An arginine on one helix of the target offers a charged tip and a long, greasy stem, next to a hydrophobic patch and the edge of a β-strand. The target is a helix-turn-helix transcriptional regulator from Streptomyces, possibly just one domain of it, and the binder is a 71-residue minibinder. Every structure and every effect on binding described here is predicted by computation rather than measured.

Target sequence: MIVLVDHVLSQGTLTQMRRAVGGDGSKAVLVLDTLQDDEFHEIVNYGVSAVVWRHEATRSRLIQAVLAAARGDGDLPADLLGRLIRQMGTGAQPAVAGGSRSPAHGLTPREVEVMRLVAEGFGTAKIAVELCYSERTIKDVMYKLTARLHLRNRAHAVAYALREGYI

Starting binder: SNRRRYERLIEEAREAAKKGDERKLIEVLASFIELVAQHEEPSAVPYFRELDEILSAAGLKLVVVPFNSSQ

This is the structural model for those sequences.
């Protein structure tokens, strides 16, 4: 389990959260002053277990959040939950089999799996076999992630994933 | 002023870790974060690093970004 304390969801906190959750499946608890609406995809994509506002970060509230996270339960502030629900209602696509949406920032867990194998020097054919996808699917994943993140090539994508703490 | 509070929390964490008392470690963690959130003092930096080392042995990680003075 990882508990991250910050004022906002900074790059440093995101990097640590991504490494912990993506690496060993750690449950994440965030203690923040605020969270912007364009950052909600990080909460959803990494399955952040709990968020606690710093101004409400009492001992009892924090114990409750950590224990909920340890059980695999969610514990989100009511105002954040309302904002998430409204964002879903404004044209966000419903999740299909673990979230089919591509975020504007960052890598999805599936993209991280692909990027780990790319970083180990695997070609598209071997990645397809390892992940049980077609080669076309792997090429499409790579094309879409590089276009979405404005990455110029495979090497740049690997450097991004390493720099941001995905792999 | 809050130095003694941090030191007491570290001592409690060390004892809980020796006993394998995960609930007590969570309680110490919660008390530490509450104190940090209320006071935001740079003098807490050595203590949260020490607490993180203790908690990591128990499979918990603590990251407190507001005290990263290198930013």

The binder's second helix lies against the target's Arg59, Leu62, Ile63 and Val66, and the loop after it reaches the target's His7 and Arg54. Farther along, the binder's strand pairs with the target from Met1 to Val5. Each round edits the baseline, the best design so far.

With E27Y and K61L applied, binding is presumably much reduced. The binder's Glu27, in the second helix, forms a salt bridge with the target's Arg59 and touches Ile63. Tyrosine hydrogen-bonds to the arginine but cannot pair with its charge. Just before the binder's strand, Leu61 keeps the lysine's backbone bond to the target's Met1 but loses its links to Ile2 and Val3. Either edit could be responsible.

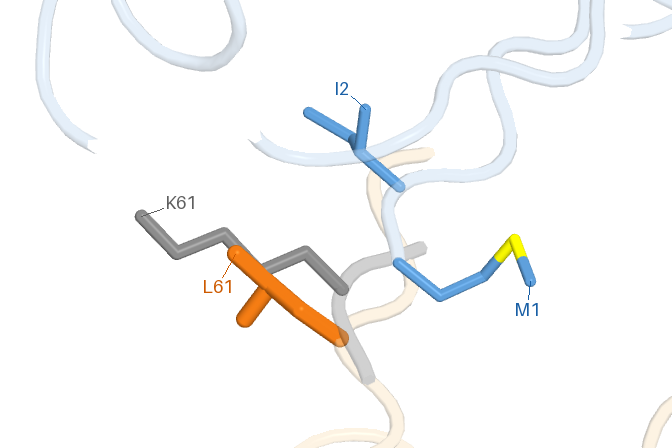
K61L beside the target's Met1 and Ile2, with the old side chain gray, the new one orange and target residues blue, as in all the close-ups. In every panel, a dashed line is a polar contact in that particular model; the text counts only contacts that most of the models share.

Consider E40P. Relative to the baseline, predicted affinity falls sharply. The binder's loop residue Glu40 hydrogen-bonds to the target's His7 and forms a salt bridge with Arg54. Proline can do neither and also restricts the backbone, which may explain why the variant cannot be placed reliably on the target.

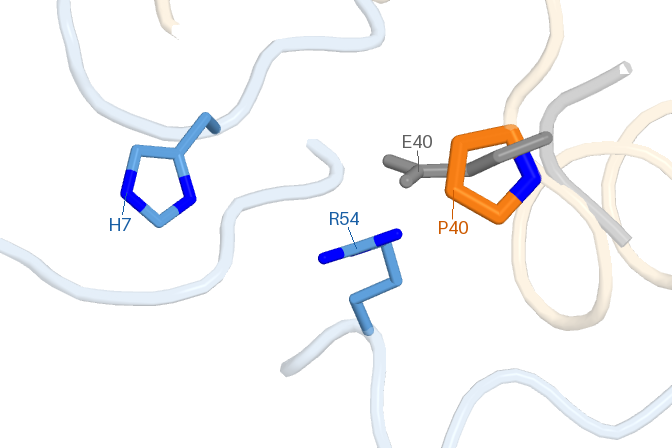
E40P with the target's His7 and Arg54.

Against the baseline, the L29E and V63P variant loses heavily on predicted affinity. The binder's helical Leu29 only grazes the target's Val3, whereas its Val63 makes backbone bonds to Val3 and Val5 and touches Ile2, Leu4 and Gln16. Proline lacks the amide hydrogen needed for strand pairing, and glutamate puts charge in a hydrophobic position. Either could account for the absence of a dependable pose.

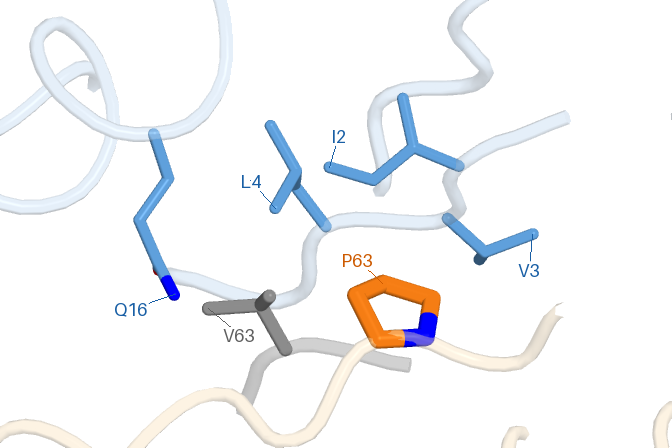
V63P with the target's Ile2, Val3, Leu4 and Gln16.

With A30L and V65I, binding is expected to be far weaker. The binder's Ala30 nestles among the target's Arg59, Leu62 and Ile63, while its strand residue Val65 bonds to the backbone of Val5 and touches Asp6 and Thr13. Both edits add bulk, and no convincing complex emerges. Crowding is plausible, especially where leucine replaces a lone methyl group.

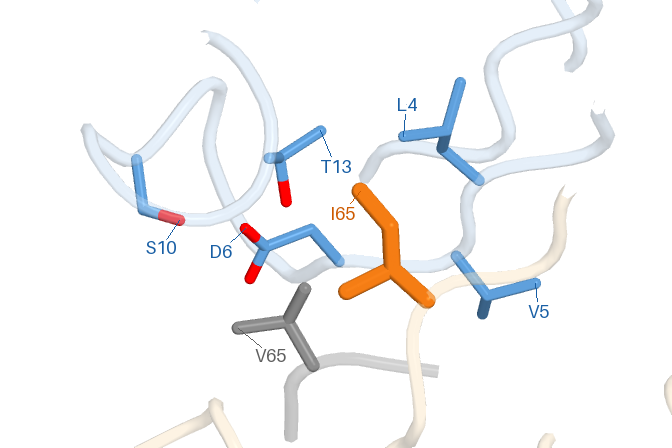
V65I, with the variant laid onto the earlier pose, near the target's Leu4, Val5, Asp6, Ser10 and Thr13.

Consider P66T. Predicted affinity is neither appreciably raised nor lowered. In the binder's strand, Pro66 only brushes the target's Val5, His7 and Arg54. Threonine supplies an amide hydrogen and forms a backbone bond with Val5, but an added hydrogen bond need not bring a net gain. The baseline keeps proline.

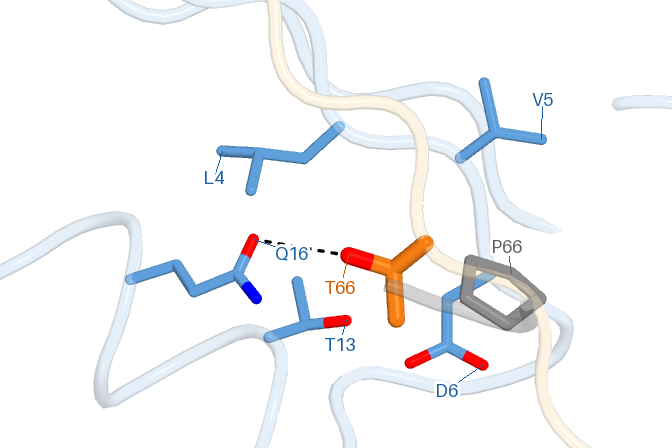
P66T, with the old binder laid onto the new pose, near the target's Leu4, Val5, Asp6, Thr13 and Gln16.

The A30V and E34D variant loses by a wide margin on predicted affinity. The binder's Glu34, one turn beyond Ala30, lies against the target's Thr58 and Arg59 and hydrogen-bonds to the arginine's backbone. Aspartate keeps the charge with a shorter reach, while valine may crowd the alanine's niche. Neither suits a helix as well as the residue it replaces, and the pose becomes uncertain.

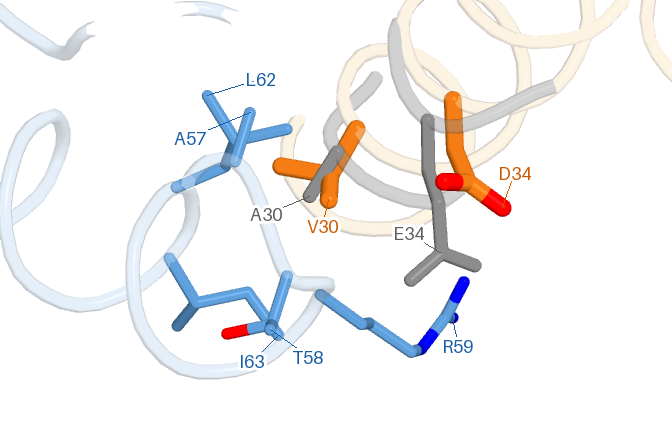
A30V and E34D with the target's Ala57, Thr58, Arg59, Leu62 and Ile63.

With E27F and L62F applied, binding is presumably much weakened. The binder's Phe27 rests against the target's Arg59 without the salt bridge. In the binder's strand, Leu62 hardly reaches the target's Val3, whereas Phe62 engages Met1 and Val66. Meanwhile the binder's Ser31, Ile33 and Lys61 lose contact with the target's Arg59, Val5 and Ile2, respectively. The new aromatic contacts appear to be a poor trade.

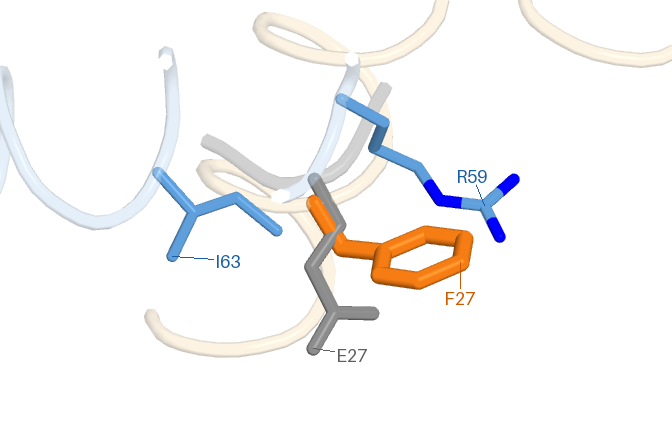
E27F with the target's Arg59 and Ile63.

Consider K61Y. Relative to the baseline, predicted affinity drops steeply. Like lysine, the binder's Tyr61 makes backbone bonds to the target's Met1 and Val3 and touches Ile2, so the contacts do not explain the loss. Lysine's charge or flexibility may matter, since leucine here also belongs to a much poorer variant.

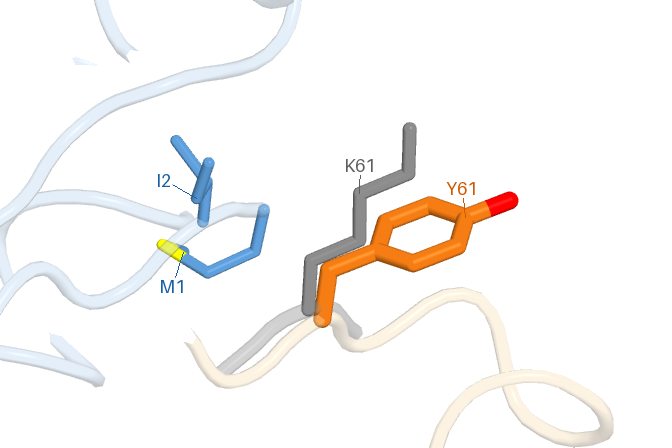
K61Y with the target's Met1 and Ile2.

Against the baseline, the E40S and G59A variant loses badly on predicted affinity. Serine is uncharged and probably too short to replace the binder's Glu40 between the target's His7 and Arg54. The binder's loop residue Gly59 bonds to the backbone of the target's Met1, and alanine may resist a conformation that glycine adopts easily. With no trustworthy pose, both explanations remain open.

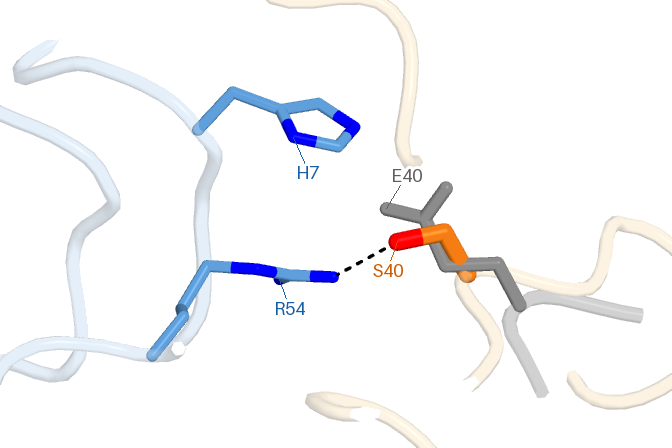
E40S with the target's His7 and Arg54.

With A30D and E34M, binding is expected to be greatly reduced. Aspartate brings a charge to the binder's position 30, close to the target's Arg59 but also to the hydrophobic Leu62 and Ile63. Methionine lacks the carboxylate with which the binder's Glu34 can accept a bond from the target's backbone. Again the binder finds no well-defined placement.

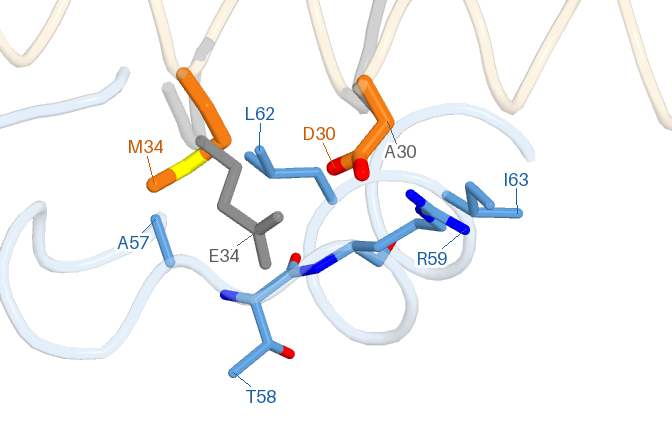
A30D and E34M with the target's Ala57, Thr58, Arg59, Leu62 and Ile63.

Consider V63F with P66H. Predicted affinity is lowered. The binder's Phe63 retains the target's Ile2 and Gln16 and the backbone bond to Val3, but loses Leu4 and the bond to Val5. The binder's His66 gives up even the proline's glancing contacts. The strand seems to fray toward its far end, though neither edit can be singled out.

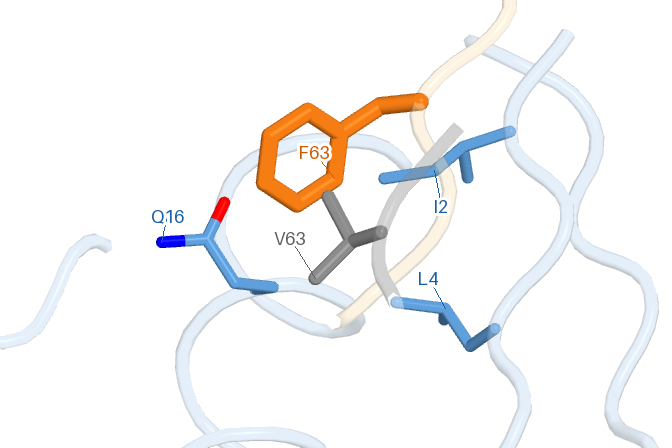
V63F, with the old binder laid onto the new pose, near the target's Ile2, Leu4 and Gln16.

The N68P variant wins on predicted affinity and becomes the baseline. Position 68 lies in the loop after the binder's strand, and neither asparagine nor proline makes lasting contact with the target in this round. Direct contacts therefore do not explain the gain, although proline might help by stiffening the tail.

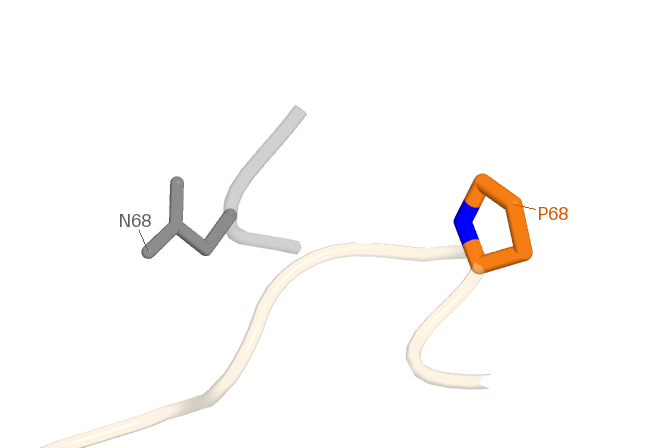
N68P, with the old binder laid onto the new pose and no target residue close enough to be drawn.

With R49E and V63K applied, binding is presumably enhanced, and both edits are carried forward. Position 49, in the binder's third helix, stays clear of the target with either charge. The binder's Lys63 makes backbone bonds to the target's Met1 and Val3, where valine bonded to Val3 and Val5 and touched Leu4. This suggests that the strand has slid by two residues.

The helix moves too. The binder's Ile33 trades the target's Val5 for Val3, its Val36 takes up Val5, and its Ala37 gains a backbone hydrogen bond to Arg54. The binder's Ile26 leaves the target's Val66, and its Glu40 loses the salt bridge to Arg54. The benefit may come from the whole rearrangement, and it cannot be assigned to either edit.

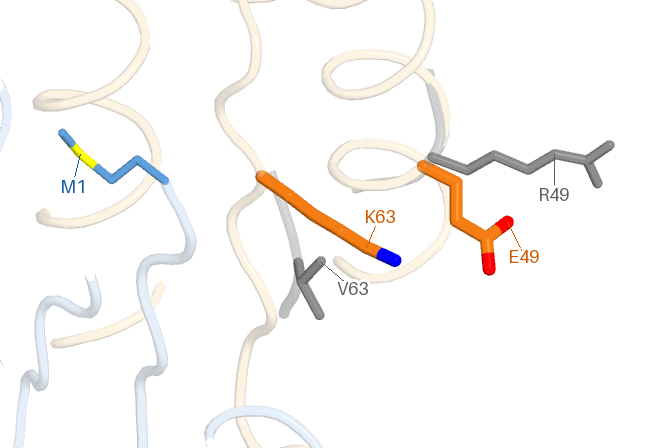
V63K and R49E, with the old binder laid onto the new pose, and the target's Met1.

Consider E34F with A37K. Relative to the new baseline, predicted affinity is much lower. Phenylalanine cannot make the hydrogen bond from the binder's Glu34 to the backbone of the target's Arg59. One turn along, lysine puts a long, positive side chain where Ala37 closely approaches the target's Arg54. Crowding or repulsion could explain why no credible pose remains.

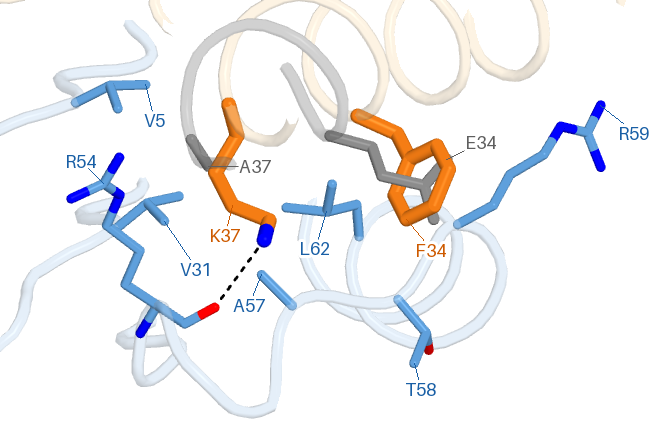
E34F and A37K with the target's Val5, Val31, Arg54, Ala57, Thr58, Arg59 and Leu62.

Against the baseline, the S31Q and K63W variant loses heavily on predicted affinity. The binder's helical Gln31 touches the target's Arg59 but lacks the serine's hydrogen bond. The binder's Trp63 spreads over the target's Leu4, Gly12, Thr13 and Gln16, hydrogen-bonds to Thr13, and returns to pairing with Val3 and Val5. As the pose shifts, the binder's Ile26 and Ile33 regain their earlier partners, while its Val36, Ala37 and Leu62 let go of the target's Val5, Arg54 and Met1. Tryptophan may favor the older alignment, but the serine edit could also be costly.

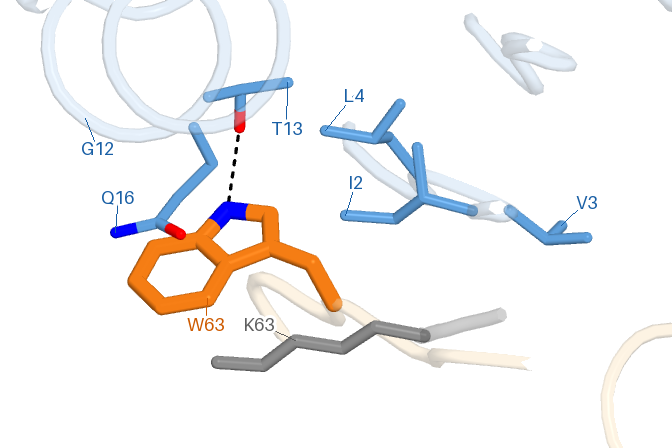
K63W, with the old binder laid onto the new pose, near the target's Ile2, Val3, Leu4, Gly12, Thr13 and Gln16.

With F32M and S69N, binding is expected to improve, and this variant becomes the baseline. Position 32, in the binder's second helix, has no persistent target contact as phenylalanine or methionine. In the binder's tail, Ser69 skims the target's Asp6, Ser10 and Gly12, and Asn69 skims only Gly12. These contacts leave the gain unexplained, though the more flexible methionine could alter the binder's internal packing.

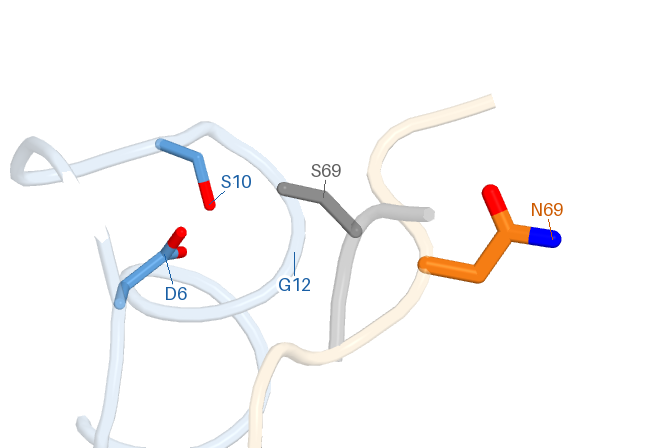
S69N with the target's Asp6, Ser10 and Gly12.

Consider K63F. Predicted affinity is about unchanged, and the baseline keeps lysine. The binder's Phe63 preserves the backbone bonds to the target's Met1 and Val3 and adds contact with Ile2. In this alignment, the pairing seems to matter more than a positive charge on the side chain.

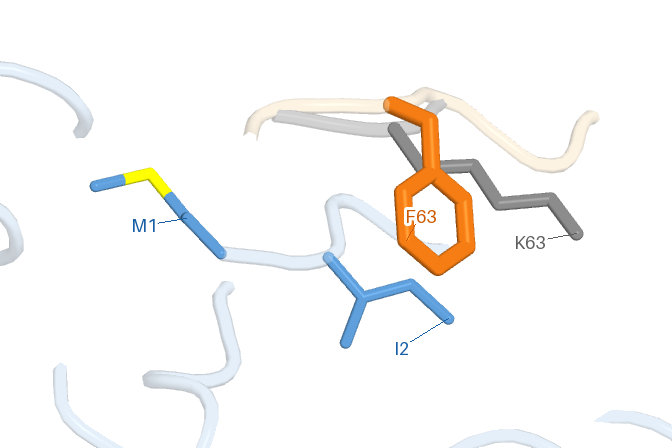
K63F with the target's Met1 and Ile2.

The best design overall carries F32M, R49E, V63K, N68P and S69N. Its interface is modelled with confidence, and its predicted binding is far better than that of the start.

Final binder: SNRRRYERLIEEAREAAKKGDERKLIEVLASMIELVAQHEEPSAVPYFEELDEILSAAGLKLKVVPFPNSQ

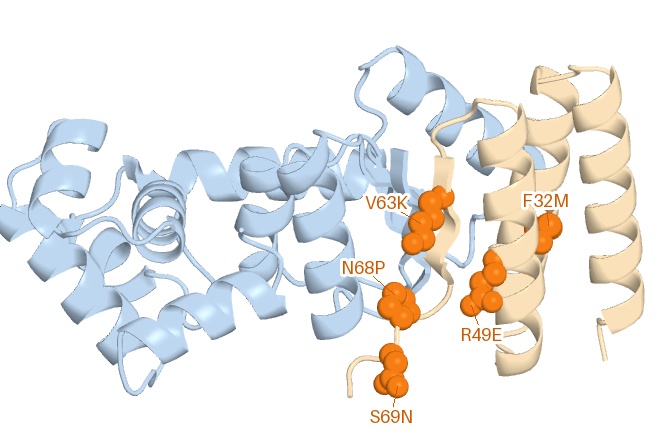
The final complex, with the target pale blue, the binder pale orange and side chains that differ from the start as orange spheres.

For this target, the predictions favor a strand that pairs along Met1 to Val5 through the backbone of binder residues 61, 63, 65 and 67. The binder's Leu62, Val64, Val65 and Phe67 cover that stretch with hydrophobic side chains, and its Pro68 now rests on the target's Gly12 and Thr13. Lysine is preferred at binder position 61, while position 63 accepts lysine or phenylalanine.

On the binder's helix, the predictions favor hydrophobic Ile26, Ile33 and Val36 against the target's Ile63, Leu62, Val3 and Val5, with small alanines at 30 and 37 where the chains come close. The binder's Glu34 bonds to the backbone of the target's Arg59, and its Glu40 to His7. They argue against proline at binder position 40 and tyrosine at 61. Less firmly, because these edits come in pairs, they disfavor bulk or charge at 30 and 37, replacing the glutamate at 27 or 34, and proline or tryptophan at 63.